# Side-chain substitutions in a nanobody against a Pseudomonas LexA-domain protein

A glutamate on one of the target's helices stood out in the binding site, its carboxylate met by two arginines and a tyrosine of the starting nanobody. The target was a LexA repressor DNA-binding domain-containing protein from Pseudomonas, possibly represented here by a single domain. Every structure and every effect on binding described below was predicted by computation, not measured.

Target sequence: MQMQTKNELTPVQAETLAFIAEYRKKNGYSATVAEMAKAADVNGNAISGRITTMIKKGAITKTPGIARSIRPVLR

Starting nanobody (VHH): EVQLVESGGGLVQPGGSLTLSCAASGFISSRSRMAWYRQAPGKKRELVAGIMANGFIFYMDSVKGRFTISRDNAKNSVYLQMNSLRAEDTAVYYCATTQNSGSDDPRVWGQGTLVTVSS

A model of the two together, with the target as the first chain:
Amino acid sequence: MQMQTKNELTPVQAETLAFIAEYRKKNGYSATVAEMAKAADVNGNAISGRITTMIKKGAITKTPGIARSIRPVLR
Amino acid sequence: EVQLVESGGGLVQPGGSLTLSCAASGFISSRSRMAWYRQAPGKKRELVAGIMANGFIFYMDSVKGRFTISRDNAKNSVYLQMNSLRAEDTAVYYCATTQNSGSDDPRVWGQGTLVTVSS
């Protein structure tokens, strides 16, 4: 078994992924960074940094230039 | 200083139910994020369920439909109702909260409560 620590999410990243997934299931569209920040009671810069790292780890993706496009990577 | 104390763990048969409690002491905002995590022997600690600052609730897929998280702000407590328990739910369960809205860290952790699901 090969260990790839860069693919593991930190606790706050895992919470953010769970929020992204559940928000989409409940609402039918993706949360914005502002909505994530408000839900977590943190500033938007913290969320933006999380999103960047989570994309690099392959947990989520977004479509540049498209609003409400942050979503879990399925499989 | 905030301290979290989990309770309610124990030995239960598969298919059984348990209610975990997490009581907070000291000053804690009613808008703090609260979450339950678990750590099985030899595994990394993993997220189970949480309540966001605005009250939004989420569950990991492995427990969705079986576990229910709730919060009682008057008692500074968070609960995890666990139904239809399986052997793979065996773990030490921890509650956690965050103290800093401008940071991803640090989290405040409780000492944990052991849940064993076994015949």

Residues are numbered sequentially along each chain, without an antibody numbering scheme. That target glutamate, Glu15, formed salt bridges with the binder's Arg33 and Arg107 and a hydrogen bond with its Tyr37. Nearby, the binder's Phe56 and Phe58 lay against the helical surface running from Glu15 to Lys26. Each design was made from, and compared with, the current lead, initially the starting nanobody.

## Tryptophan in place of Asp104

Tryptophan in place of Asp104, in the binder's CDR3, was computed to be unfavorable. The aspartate had made no steady contact with the target, and the mutant could not be placed with confidence, so the contacts did not explain the loss.

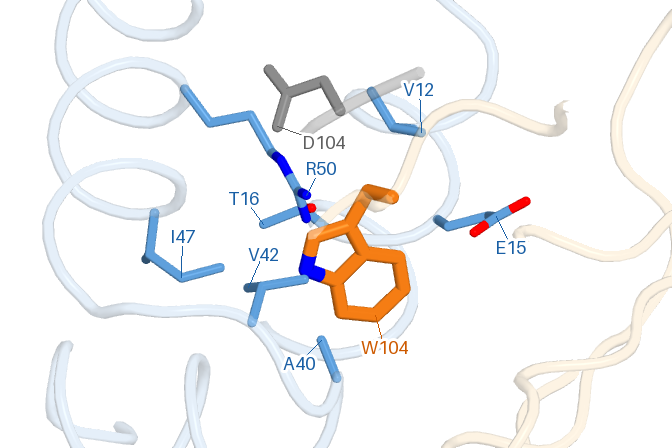
Tryptophan (orange) in place of Asp104 (gray), overlaid on the lead's pose, with target residues in blue, including Glu15, Val42, Ile47 and Arg50. Dashes in these pictures mark polar contacts in a single prediction; the text counts only contacts that most of the models share.

## Histidine in place of Ala35

In CDR1, histidine in place of Ala35 was predicted to be tolerated, with no clear gain. The alanine had only grazed the target's Glu15, whereas histidine hydrogen-bonded to it and the binder's Met52 also packed against it. However, the binder's Tyr37 lost its hydrogen bond to Glu15, Leu47 lost its packing there, and Phe56 left the target's Tyr23. Gains and losses apparently cancelled, and the mutation was not kept.

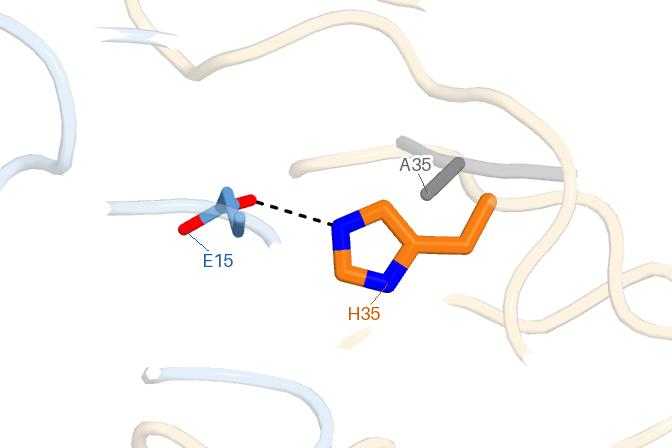
Histidine in place of Ala35, beside the target's Glu15.

## Threonine in place of Arg107

Threonine in place of Arg107, in CDR3, was predicted to be damaging. Arginine had rested against the target's Pro11 and paired with Glu15. No reliable pose emerged for the mutant, but a short, neutral side chain probably lacked the reach to replace it.

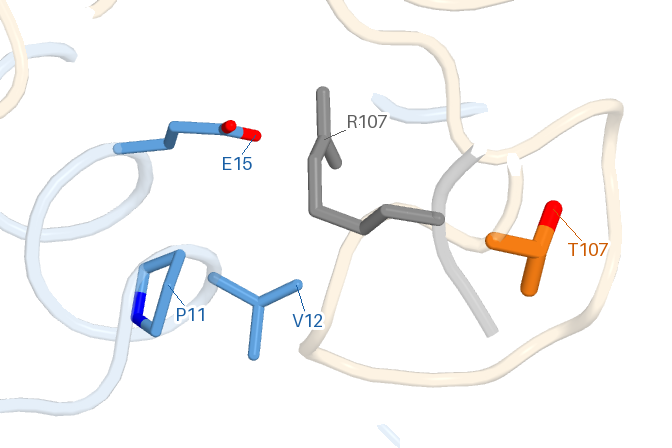
Threonine in place of Arg107, overlaid on the lead's pose, with the target's Pro11, Val12 and Glu15.

## Glycine in place of Phe56

The design with glycine in place of Phe56 was computed to be strongly unfavorable. This CDR2 ring had packed against the target's Phe19, Glu22, Tyr23 and Lys26, a patch offering aromatic rings and the aliphatic stems of charged side chains. The mutant's placement was uncertain; glycine presumably left the patch uncovered and may also have loosened the loop.

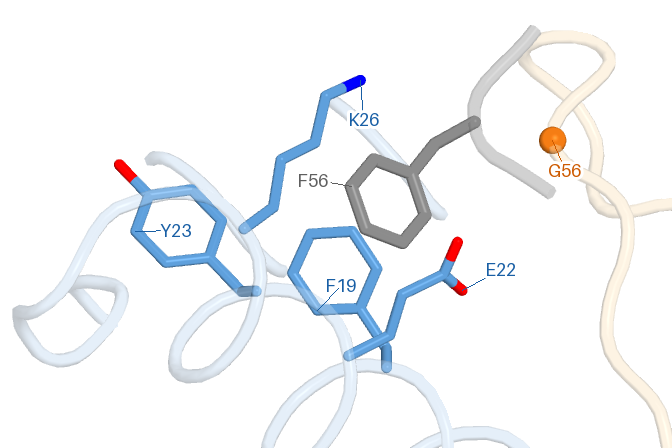
Glycine in place of Phe56, with the target's Phe19, Glu22, Tyr23 and Lys26.

## Glutamine in place of Gly102

Glutamine in place of Gly102 was computed to be neutral. Where this CDR3 glycine had made no lasting contact, glutamine packed against the target's Val42 and hydrogen-bonded to Asn43. The salt bridge from the binder's Arg107 to the target's Glu15 disappeared, perhaps offsetting those additions, and the current lead was retained.

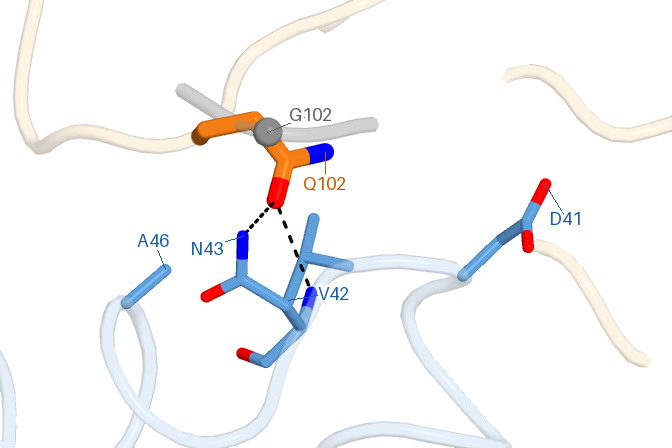
Glutamine in place of Gly102, with the target's Asp41, Val42, Asn43 and Ala46.

## Arginine in place of Phe58

Arginine in place of Phe58, in CDR2, was predicted to be severely damaging. Phenylalanine had lain across the target's Glu15, Ala18 and Glu22, and the mutant gave no dependable pose. Although the glutamates might seem to invite a positive charge, the surface around Ala18 appeared to prefer a largely nonpolar ring.

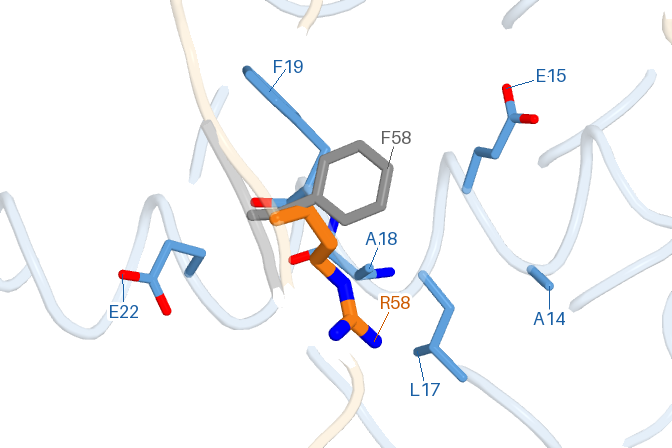
Arginine in place of Phe58, overlaid on the lead's pose, with target residues including Glu15, Ala18 and Glu22.

## Asparagine in place of Arg107

Asparagine in place of the binder's Arg107 was computed to be unfavorable. With the complex poorly defined, nothing could be seen to replace arginine's contacts with the target's Pro11 and Glu15. Because the salt bridge had vanished without net cost in the Gln102 design, arginine's length and packing may have mattered as much as its charge.

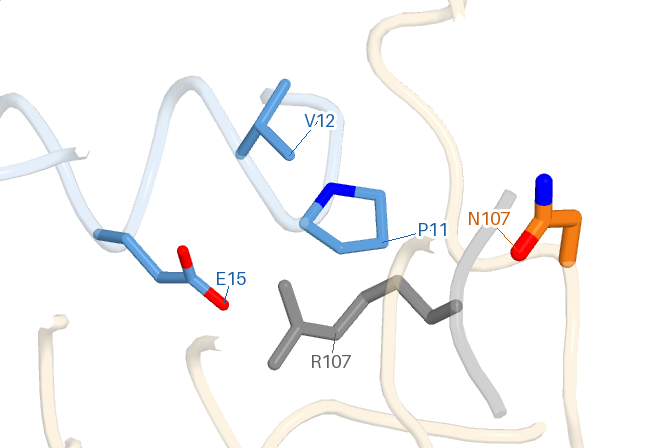
Asparagine in place of Arg107, with the target's Pro11, Val12 and Glu15.

## Tyrosine in place of Phe56

Tyrosine in place of the binder's Phe56 was predicted to be highly damaging. The mutation added only a hydroxyl to the ring that had fitted against the target's Phe19, Glu22, Tyr23 and Lys26, yet no trustworthy pose remained. The hydroxyl may have lacked room, or been buried without a hydrogen-bonding partner.

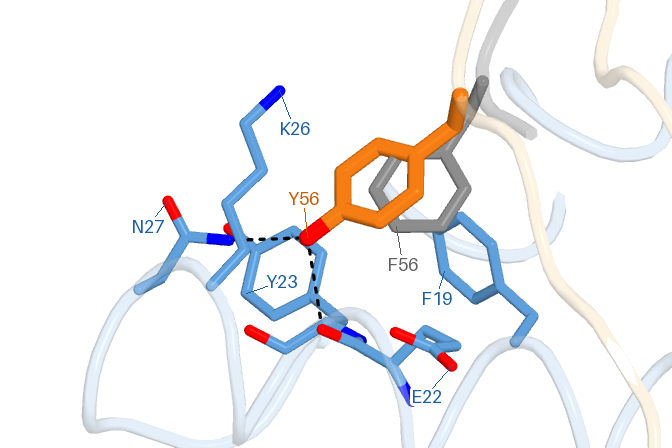
Tyrosine in place of Phe56, with the target's Phe19, Glu22, Tyr23, Lys26 and Asn27.

## Methionine in place of Phe56

Methionine in place of Phe56 was predicted to be tolerated, although it did not displace the current lead. It preserved packing against the target's Phe19 and Glu22 but gave up Tyr23 and Lys26. Elsewhere, the binder's Ser101 gained a hydrogen bond to the target's Asp41, and the binder's Trp109 met the target's Pro11. A flexible hydrophobic chain could apparently stand in for the ring, possibly helped by these distant contacts.

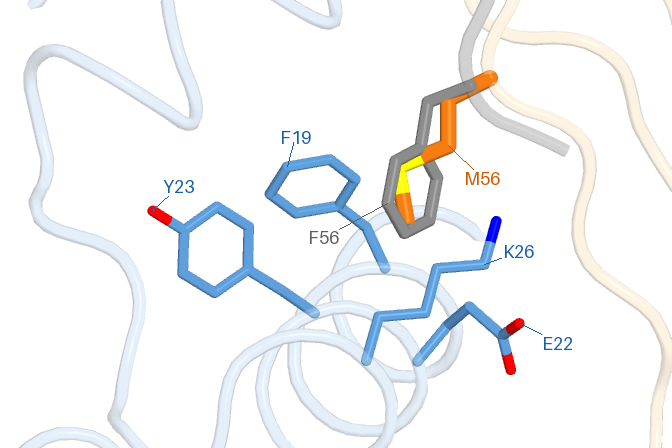
Methionine in place of Phe56, with the target's Phe19, Glu22, Tyr23 and Lys26.

## Tyrosine in place of Phe58

Tyrosine in place of Phe58 was computed to make little difference and was not adopted. The ring still covered the target's Glu15 and Ala18, losing Glu22 but adding a hydrogen bond to Glu15. That glutamate lost its polar links to the binder's Tyr37 and Arg107, suggesting an exchange of partners. Packing also shifted: the binder's Met52 and Met60 reached the target's Glu15 and Ala14, respectively, while the binder's Ala53 left the target's Ala40.

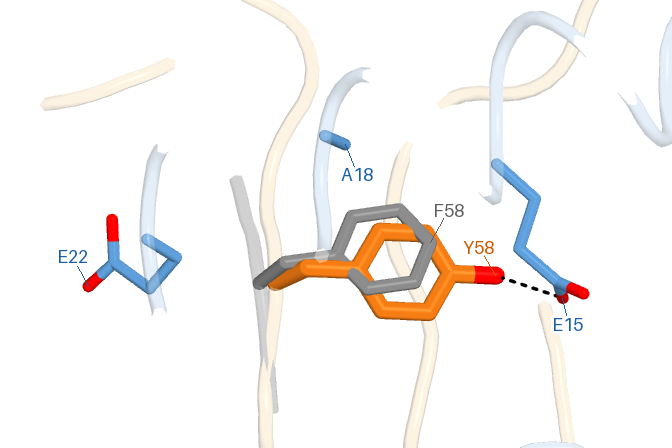
Tyrosine in place of Phe58, with the target's Glu15, Ala18 and Glu22.

## Histidine in place of Phe58

With histidine in place of the binder's Phe58, the design was computed to be strongly unfavorable. It could not be positioned reliably. Histidine is aromatic but smaller and more polar than phenylalanine, so covering the target's Glu15, Ala18 and Glu22 probably called for a broader hydrophobic face.

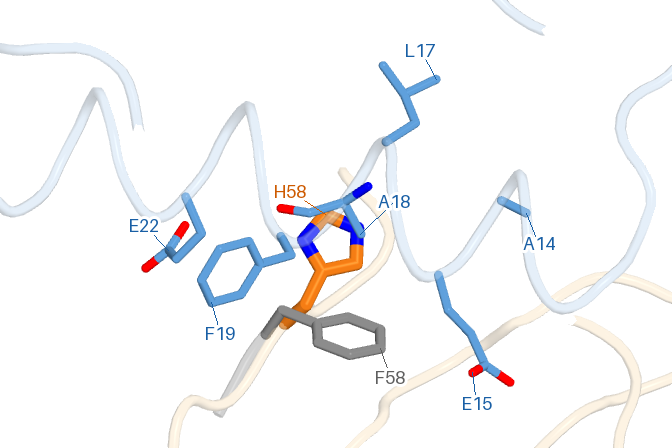
Histidine in place of Phe58, overlaid on the lead's pose, with target residues including Glu15, Ala18 and Glu22.

## Isoleucine in place of Phe56

Isoleucine in place of the binder's Phe56 was predicted to be damaging, though less so than glycine or tyrosine. Its pose was uncertain. Short and branched near the backbone, isoleucine may have been unable to extend toward the target's Phe19 and Glu22 as phenylalanine and methionine had.

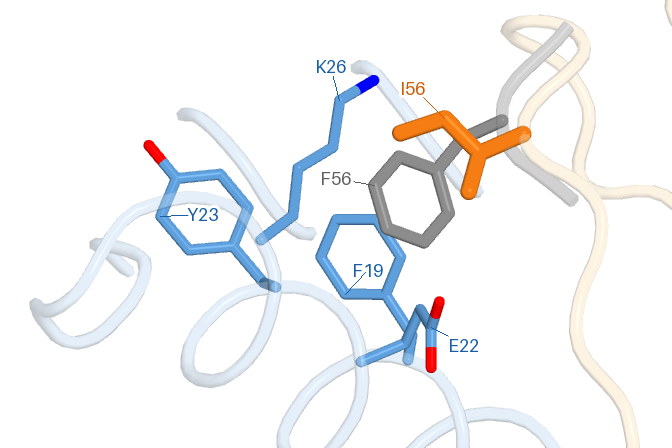
Isoleucine in place of Phe56, with the target's Phe19, Glu22, Tyr23 and Lys26.

## Asparagine in place of Arg31

In CDR1, asparagine in place of Arg31 was computed to be neutral. Arginine had only brushed the target's Lys38 and Asp41, and asparagine kept a marginal contact with Asp41. Little seemed to depend on this peripheral position, and arginine stayed.

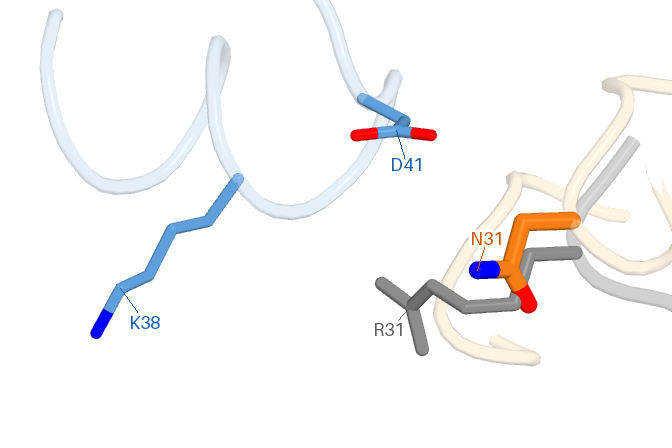
Asparagine in place of Arg31, with the target's Lys38 and Asp41.

## Tryptophan in place of Ser103

Tryptophan in place of Ser103, in CDR3, was predicted to be advantageous. Serine had scarcely reached the target's Arg50, whereas the indole packed against the target's Asn43 and Ala46. The large ring probably extended the interface over surface that serine could not cover. This design became the current lead.

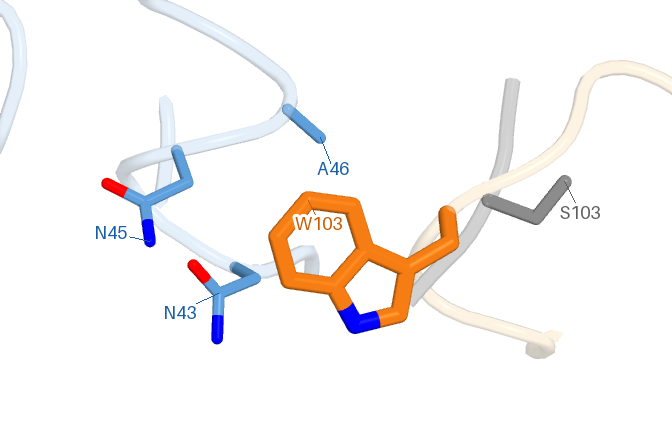
Tryptophan in place of Ser103, with the target's Asn43, Asn45 and Ala46.

## Threonine in place of Arg33

Threonine in place of Arg33, in CDR1, was predicted to be severely damaging. In the current lead, arginine packed against the target's Ala40 and hydrogen-bonded to its backbone, although its initial salt bridge to Glu15 was no longer evident. The mutant yielded no convincing pose; threonine was probably too short to span the gap.

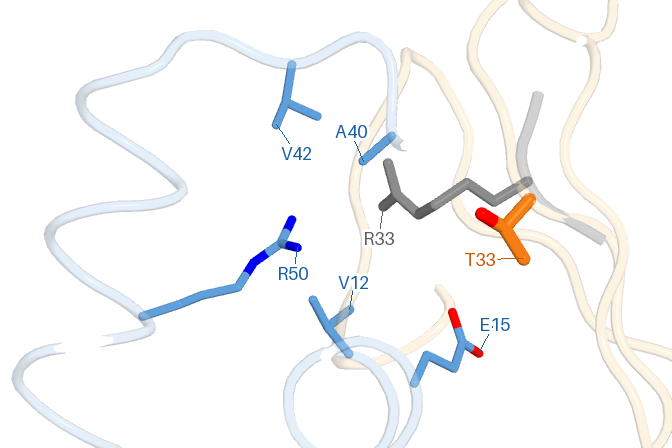
Threonine in place of Arg33, overlaid on the lead's pose, with target residues including Glu15, Ala40 and Arg50.

## Serine in place of Thr98

Serine in place of Thr98 was computed to be favorable and joined Trp103 in the current lead. Neither side chain at this CDR3 position engaged the target steadily, but the binder's Trp103 gained packing against the target's Gly49. Removing a methyl group may have allowed the loop to settle differently.

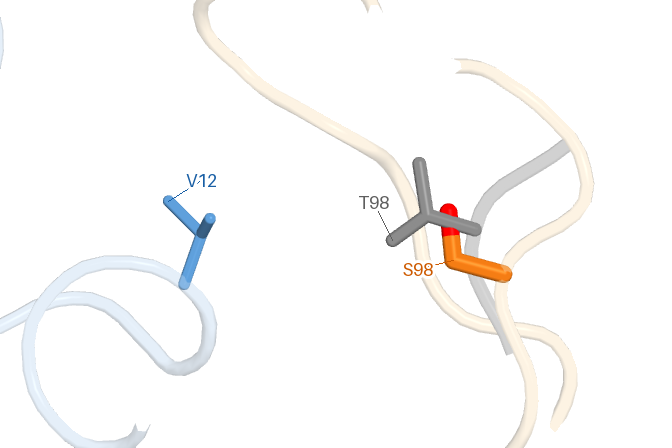
Serine in place of Thr98, with the target's Val12.

## Glycine in place of Met34

Glycine in place of Met34, in CDR1, was predicted to be advantageous and was carried forward. Neither residue held a contact with the target. The binder's Tyr37 gained packing against the target's Glu15, while the binder's Arg33 lost both its packing against the target's Ala40 and its proximity to the target's Arg50. Relief of repulsion between the arginines was a plausible, indirect cause. Because this position normally points into the antibody core, glycine could also carry a cost in folding stability.

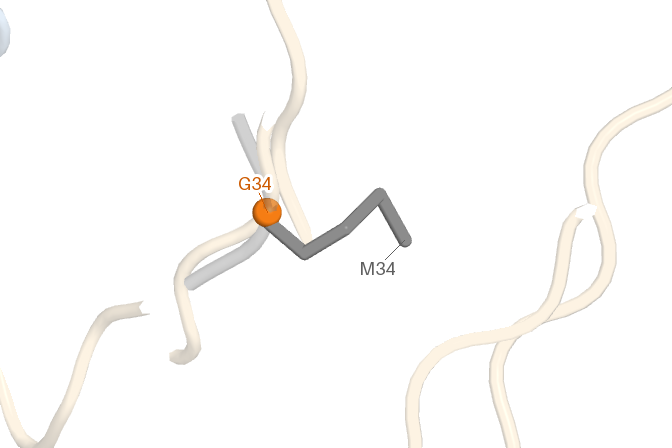
Glycine in place of Met34, with no target residue near enough to be drawn.

## Phenylalanine in place of Ile57

Phenylalanine in place of Ile57, in CDR2, was computed to be strongly unfavorable and was discarded. Both residues made the same backbone hydrogen bond to the target's Lys26, so the contacts left this large loss unexplained.

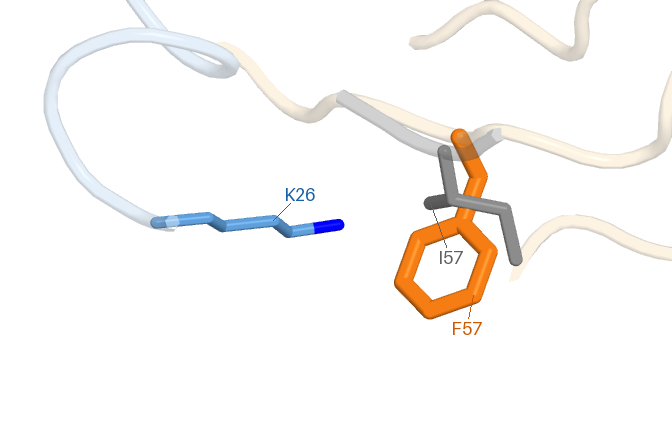
Phenylalanine in place of Ile57, with the target's Lys26.

## The final design and the preferences of the site

The best design carried tryptophan in place of Ser103, serine in place of Thr98 and glycine in place of Met34. It was computed to be far more favorable than the starting nanobody, and its interface was predicted with confidence.

Final sequence: EVQLVESGGGLVQPGGSLTLSCAASGFISSRSRGAWYRQAPGKKRELVAGIMANGFIFYMDSVKGRFTISRDNAKNSVYLQMNSLRAEDTAVYYCATSQNSGWDDPRVWGQGTLVTVSS

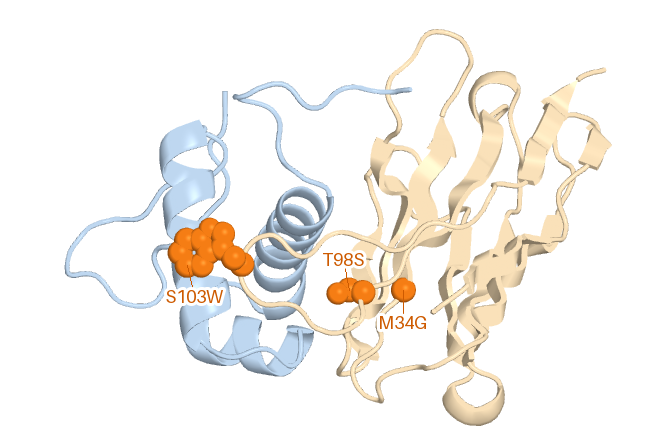
The whole final complex, with the target pale blue, the binder pale orange and the mutations to Gly34, Ser98 and Trp103 as orange spheres.

In the final model, CDR2 and the framework carried most of the interface. Alongside Phe56 and Phe58, the binder's Met52 covered the target's Phe19, Ala39 and Ala40, and the backbones of the binder's Ala53 and Asn54 hydrogen-bonded to that of Ala39. Framework residues Tyr37, Leu47, Met60 and Trp109 lined the target helix from Pro11 to Ala18, with Tyr37 hydrogen-bonded to Glu15. Salt bridges joined the binder's Arg31, Lys44, Asp61 and Lys64 to the target's Asp41, Glu8, Lys25 and Glu22, respectively.

In the binder, the predictions favored phenylalanine or methionine at position 56, phenylalanine or tyrosine at 58, and isoleucine over phenylalanine between them. They also favored small residues at 34 and 98, tryptophan at 103, and arginine at 33 and 107, although none of these showed a steady target contact in the final model. Extra hydrogen bonds to the target's Glu15 displaced existing ones and brought no predicted gain. The choices to avoid were glycine, tyrosine or isoleucine at 56, arginine or histidine at 58, tryptophan at 104, and short polar side chains at 33 or 107.